# Editing a nanobody against a putative acetyltransferase

The target is a putative acetyltransferase from Alphaproteobacteria.

Target sequence: MLLPLLRQTTPSDWPGLDTLYGDAFPDEELRPLVKDLLEFDRGILSILAEQEGAICGHVIFTMCPVGDEKAAVAALLGPLAVSPSQQCTGIGTALVREGFEQGKAASASIALVLGDPAYYGRFGFTAERRIDPPFPLPEEWTGAWQSVRLSGDGNAPIGPLQVPAPWDKKTYWQP

Starting nanobody, numbered sequentially along the chain: QVQLQESGGGLVQAGGSLRLSCAASGNTSSIFGYGWYRQAPGKEREFVAAIMLFSFKVYADSVKGRFTISRDNAKNTVYLQMNSLKPEDTAVYYCASNGLDYWGQGTQVTVSS

Predicted structure:
Amino acid sequence: MLLPLLRQTTPSDWPGLDTLYGDAFPDEELRPLVKDLLEFDRGILSILAEQEGAICGHVIFTMCPVGDEKAAVAALLGPLAVSPSQQCTGIGTALVREGFEQGKAASASIALVLGDPAYYGRFGFTAERRIDPPFPLPEEWTGAWQSVRLSGDGNAPIGPLQVPAPWDKKTYWQP
Amino acid sequence: QVQLQESGGGLVQAGGSLRLSCAASGNTSSIFGYGWYRQAPGKEREFVAAIMLFSFKVYADSVKGRFTISRDNAKNTVYLQMNSLKPEDTAVYYCASNGLDYWGQGTQVTVSS
């Protein structure tokens, strides 16, 4: 089996990304969010997976300040898309781990995700209690707000996560 | 402005099944998360299930394994498939969205023993 090629997205990738998200998420419309994040660009780590010239996966990490810190010390994971024909082949894992490395290289000490603990636990994500999500979560969802340290140095960040405008909508954080 | 309308409730014997629907209308392009809540007589409204961004699904412990939430984006509709129903599931079931800003009128589910 060939390993996927991981690379940064460029604007010319949009048609392939448009198809990927339509295929990976047939029951919800994520493409406006992806487009807004890519157009925002500042602090957006956008990594795609390519196999034999076809886009088969994509992940975004959004670099965010926490509390009163001006530096973006947190990397917010989302979205993560893998072509349905390529699921369970390790592409999602490769994308998340590459995103961890790029986030760390960009000085993030922690990664965050709102997602299924059964999936994200494999990457070391555990429930996050010190960094507040942009909008209050229902009590039943607190285990889904998760973090993993990217760096063992320094104190863990505390306070509200500061997200850019594309993420600043409560419909993404509440039912 | 979004309107939510539940349907599919009714009377069913214990061990039976029902499928609830929540149809959304209006400015639905701004809505991603949906939740099902229920309220039994004399009790507080409680969480049942939610479907979130990236199709992440959350269930209350009391319904896990028996209820399944799903979505049909083309119809702007969210479903709750309720299997192995128990008398304790008797309640008015409500659909909510947009951070609980929008609520339906509710649909009655009655499970007889």

All structures and binding outcomes here are computed predictions, with nothing measured experimentally.

## Round 1: F32->A and L53->Y

In the starting nanobody, our first template, F32 in CDR1 rests against target L30, T171 and Y172, while L53 in CDR2 touches target L30, W167 and Y172. The model finds the edited design about as likely to bind, so the template stays. A32 loses target L30 and Y53 loses target W167, but the backbone hydrogen bond from position 32 to target T171 survives.

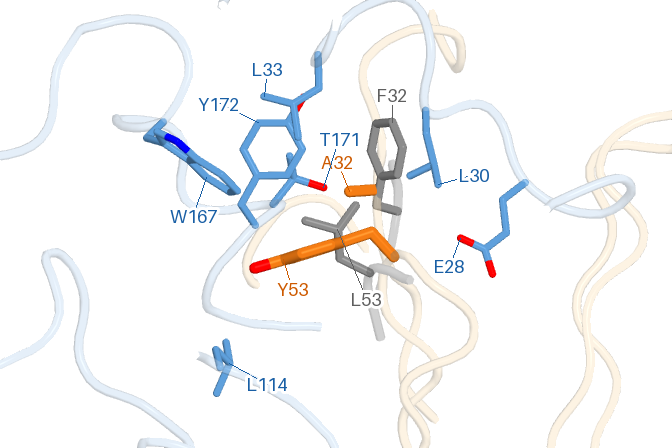
F32->A and L53->Y near target L30, W167, T171 and Y172, with old side chains gray, new ones orange and target residues blue. These views use one predicted model apiece and draw its polar contacts as dashes; a bond that most other predictions lack is treated as absent in the text.

## Round 2: F32->H and F56->L

These edits replace the ring beside target L30, T171 and Y172, and a CDR2 ring lying on target G115, D116, P117 and A144. Predicted binding becomes more likely, and both enter the template.

H32 keeps its links to target T171 and Y172 and adds a hydrogen bond to the backbone of target E29. L56 settles on target L114 and G115. Histidine may suit this partly polar site by combining a flat ring with hydrogen bonding, though neither edit can be credited separately.

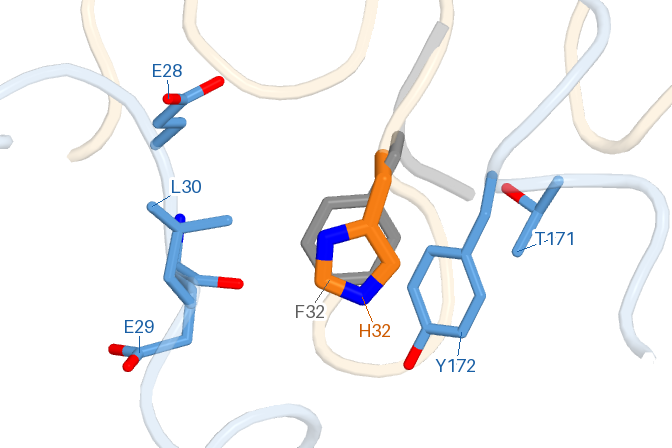
F32->H beside target E29, L30, T171 and Y172.

## Round 3: Y34->W and L100->M

Y34 in CDR1 only grazes target P175, while L100 in CDR3 leans on that proline and shares a backbone hydrogen bond with it. The modelled chance of binding hardly moves, and neither edit is kept. W34 remains peripheral, and M100 retains just the backbone bond, suggesting that leucine's packing matters little here.

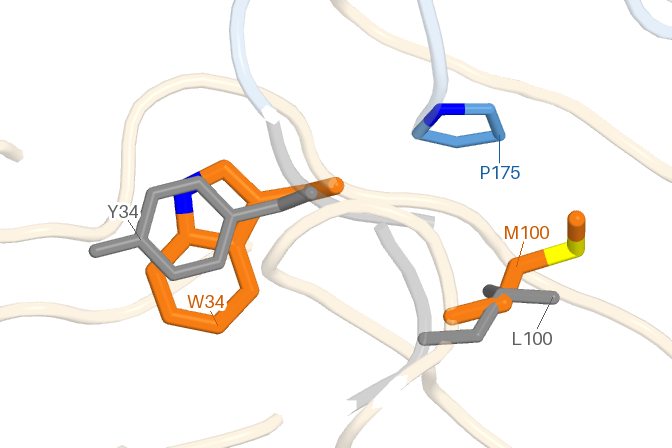
Y34->W and L100->M around target P175.

## Round 4: F54->K

F54 in CDR2 nestles among target L30, G78, P79 and W167. With lysine, the design is far less likely to bind, by the model, so phenylalanine stays. K54 instead touches target F25 and hydrogen-bonds to the backbone of target A24. A flexible, charged side chain probably cannot replace a ring in this largely nonpolar pocket.

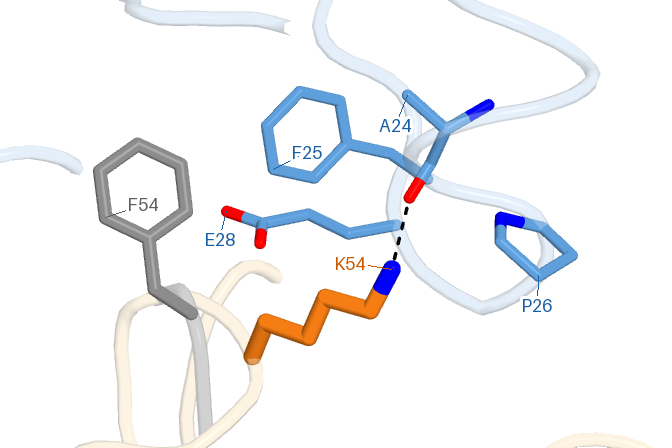
F54->K near target A24, F25 and E28, with the old binder laid onto the new pose.

## Round 5: N98->K and D101->E

In CDR3, N98 brushes target K170, T171 and P175, and D101 forms a salt bridge with target K170. The prediction is essentially unchanged, and the template stands. K98 makes a backbone hydrogen bond with target P175, while E101 finds no lasting partner. Either the salt bridge contributes little or the new bond offsets its loss.

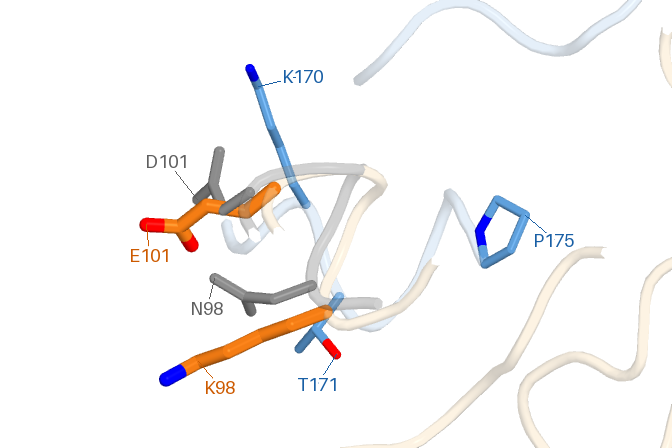
N98->K and D101->E beside target K170, T171 and P175.

## Round 6: N98->G

This edit removes the side chain from a residue in faint contact with target K170, T171 and P175. The model rates the result more likely to bind, and G98 joins the template. Its contacts remain faint, although binder H32 now touches target E28. Direct contacts explain little; glycine's backbone freedom may let CDR3 sit more comfortably.

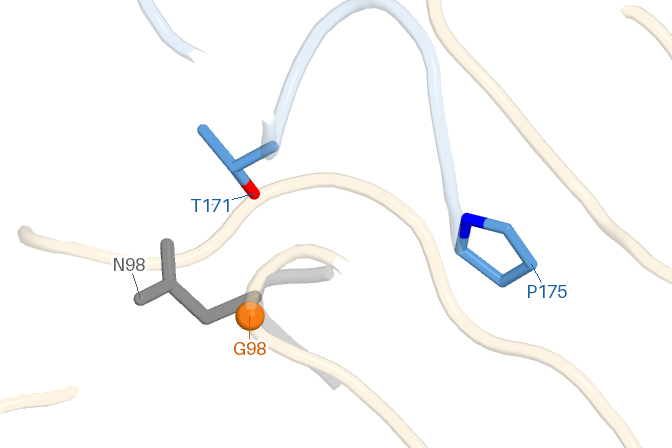
N98->G near target T171 and P175.

## Round 7: G99->S

G99 in CDR3 holds target P175 through a hydrogen bond between backbones. Serine makes binding far less likely in the model and is dropped. Yet S99 keeps that bond, touches target K170 and Q174, and hydrogen-bonds to the K170 backbone. Meanwhile, binder A50 and M52 lose target P175, so even a small side chain may disturb the surrounding fit.

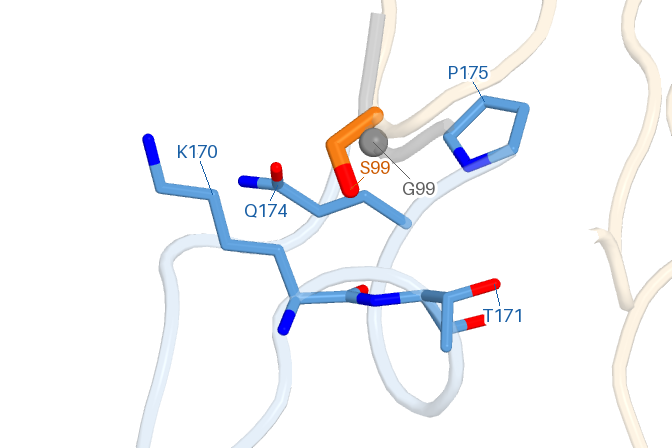
G99->S among target K170, T171, Q174 and P175.

## Round 8: G98->K

Lysine replaces the glycine that skims target K170, T171 and P175. This design is predicted to be less likely to bind, and G98 remains. K98 gains a backbone hydrogen bond with target P175, but binder H32 and R71 lose packing against target E28. The result supports the idea that glycine helps through loop shape.

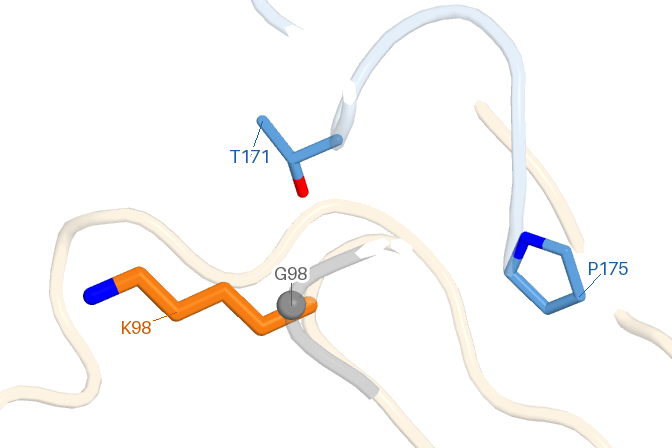
G98->K near target T171 and P175.

## Round 9: L56->F and D101->E

L56 touches target L114, G115 and A144, and D101 pairs with target K170. Binding comes out about equally likely in the model, so neither edit is adopted. F56 additionally reaches target D116 and W141, while E101 again loses the salt bridge. Position 56 seems to accept either hydrophobic residue, unless the two edits cancel.

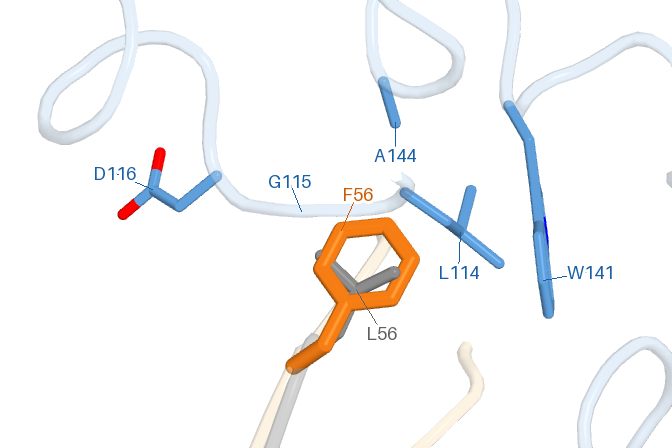
L56->F against target L114, G115, D116, W141 and A144.

## Round 10: Y34->W and G98->V

Both old residues lightly contact target P175, with G98 also near target K170 and T171. The computed likelihood of binding falls sharply, and the template is retained. No reliable bound arrangement emerges. Since W34 is tolerated in round 3, the likelier cause is valine, whose branched side chain restricts the backbone.

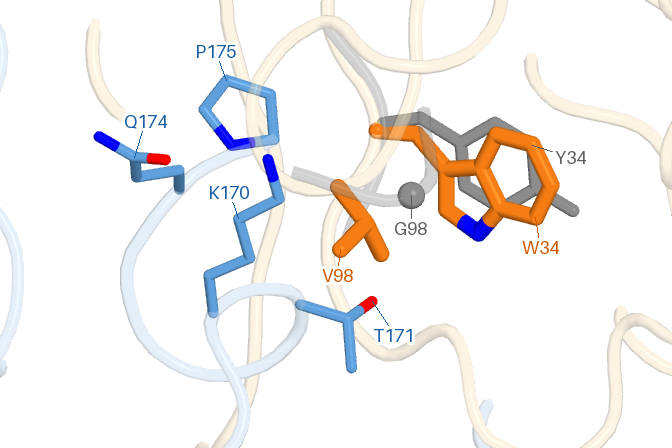
Y34->W and G98->V laid onto the template's pose near target K170, T171, Q174 and P175.

## Round 11: S30->R and G99->T

S30 in CDR1 just reaches target T171, and G99 bonds to the backbone of target P175. The model judges this pair far less likely to bind, and it is discarded. The variant cannot be placed with confidence. Crowding at position 99 would fit round 7, though arginine may contribute.

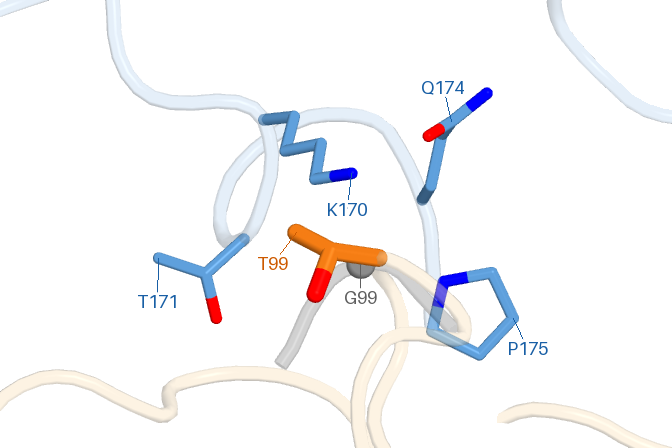
G99->T laid onto the template's pose beside target K170, T171, Q174 and P175.

## Round 12: G98->Y and G99->H

Rings replace both CDR3 glycines beside target P175. Predicted binding is much less likely, so the glycines stay. There is no dependable structure to read contacts from, but two bulky side chains plausibly prevent the loop's close approach.

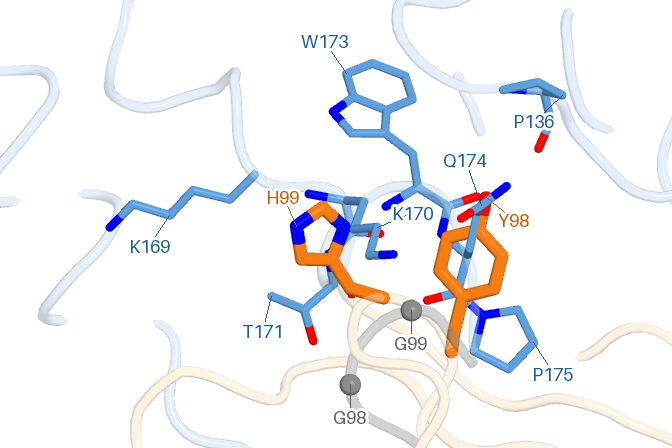
G98->Y and G99->H laid onto the template's pose near target K170, T171, W173, Q174 and P175.

## Round 13: S97->E and D101->Y

S97 in CDR3 has marginal contact with target P175, and D101 supplies the salt bridge to target K170. By the model, the variant is far less likely to bind, and it is set aside. Its placement is uncertain. Because losing the salt bridge is tolerated in other rounds, added bulk or the new charge at position 97 seems a likelier explanation.

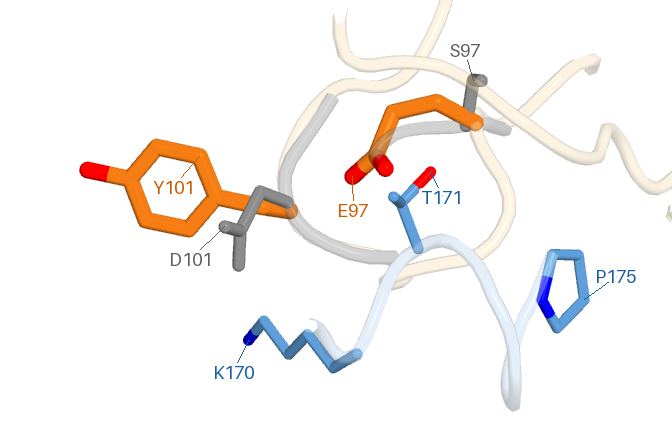
S97->E and D101->Y laid onto the template's pose near target K170, T171 and P175.

## Round 14: Y34->E and G35->S

These CDR1 neighbors scarcely contact target P175. Editing them makes modelled binding far less likely, leaving the template as it is. E34 stays peripheral and S35 presses on target P175, while binder M52 loses target Q174 and P175. The pair may disturb the nanobody's own packing beneath its loops, though the contacts do not establish this.

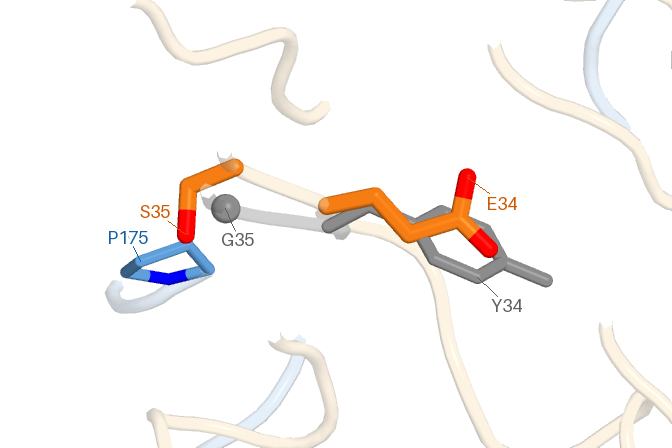
Y34->E and G35->S beside target P175.

## Round 15: L53->Y

L53 now sits against target L33, W167 and Y172. Tyrosine leaves the design far less likely to bind in the prediction, so leucine is retained.

Y53 touches target L30, W167 and Y172 and hydrogen-bonds to the Y172 backbone, but binder R71 loses its salt bridge to target E28. The same edit is tolerated alongside F32->A in round 1, perhaps because alanine leaves room that histidine does not.

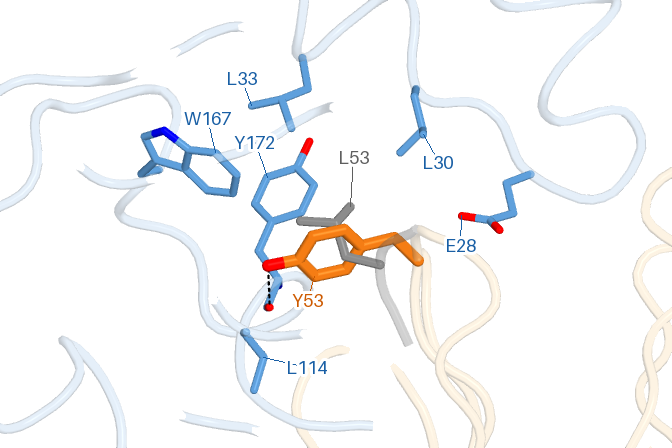
L53->Y among target E28, L30, L33, W167 and Y172.

## Round 16: F54->Y and V58->F

In CDR2, F54 contacts target L30, L33, G78, P79 and W167, and V58 meets target E140 and W141. Together the edits make binding more likely, by the model, and both pass into the template.

Y54 lies against target F25, L30, G78 and P79, keeping the backbone hydrogen bond to target E28. F58 covers target W141 and A144. Keeping one ring in the pocket and adding another beside a tryptophan may improve packing, but their contributions cannot be separated.

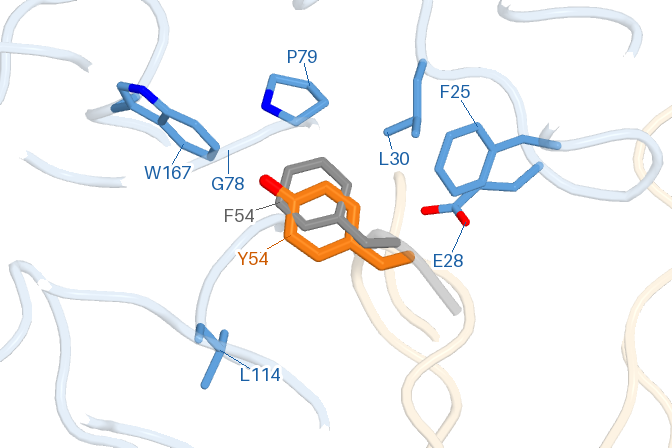
F54->Y among target F25, E28, L30, G78 and P79.

## Round 17: G33->N

G33 in CDR1 shares a backbone hydrogen bond with target T171. The model sees no real change in the likelihood of binding, so glycine stays. N33 keeps that bond and adds others to the backbones of target T171, Y172 and Q174, while binder M52 loses target Q174 and P175. Lost packing and the cost of removing water from an amide may cancel the gains.

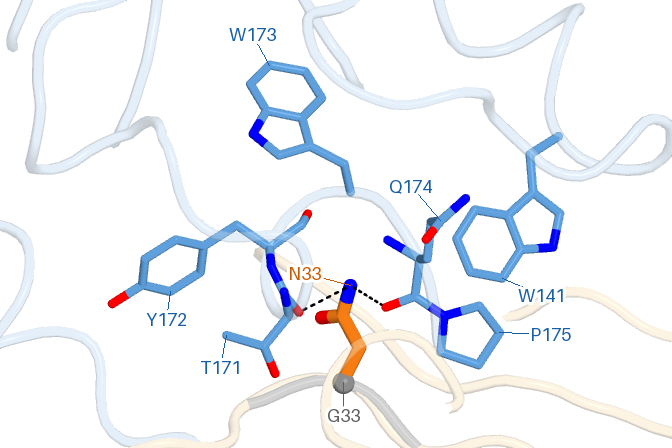
G33->N beside target T171, Y172, Q174 and P175.

## The final design

The best design comes from round 16 and carries F32->H, F54->Y, F56->L, V58->F and N98->G. By the model, it is far more likely to bind than the starting nanobody.

Final sequence: QVQLQESGGGLVQAGGSLRLSCAASGNTSSIHGYGWYRQAPGKEREFVAAIMLYSLKFYADSVKGRFTISRDNAKNTVYLQMNSLKPEDTAVYYCASGGLDYWGQGTQVTVSS

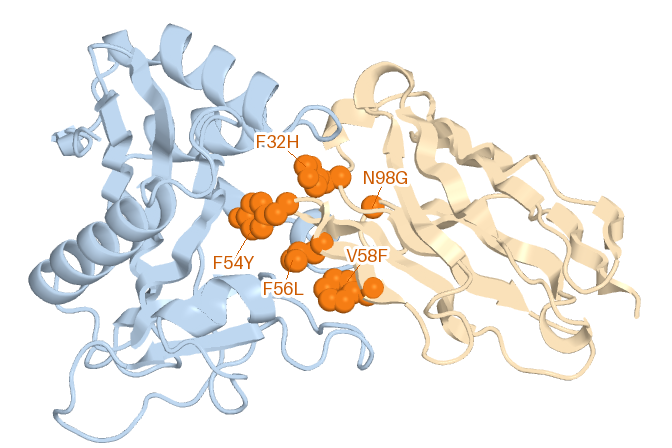
The final complex, with the target pale blue, the binder pale orange and side chains that differ from the start as orange spheres.

## What this target wants from a binder

The predictions favor a largely hydrophobic CDR2. That means an aromatic ring at position 54 against target L30, G78 and P79, leucine at 53 beside target W167 and Y172, and leucine or phenylalanine at 56. Binder A50, M52 and F58 gather around target W141.

Polar partners suit the target's acidic loop, where E28 takes hydrogen bonds from binder H32 and S55 and a salt bridge from framework R71. Near target T171 and P175, the favored design relies on backbone bonds from binder positions 32, 33, 99 and 100, with glycine preferred at 98 and 99. The salt bridge from binder D101 appears less important.

The predictions disfavor lysine at 54, tyrosine at 53 alongside H32, and the side chains tried at 98 and 99. Paired edits also suggest caution at 34, 35 and 97. Extra hydrogen bonds alone are a poor guide, since several variants gain them without becoming more likely to bind in the model.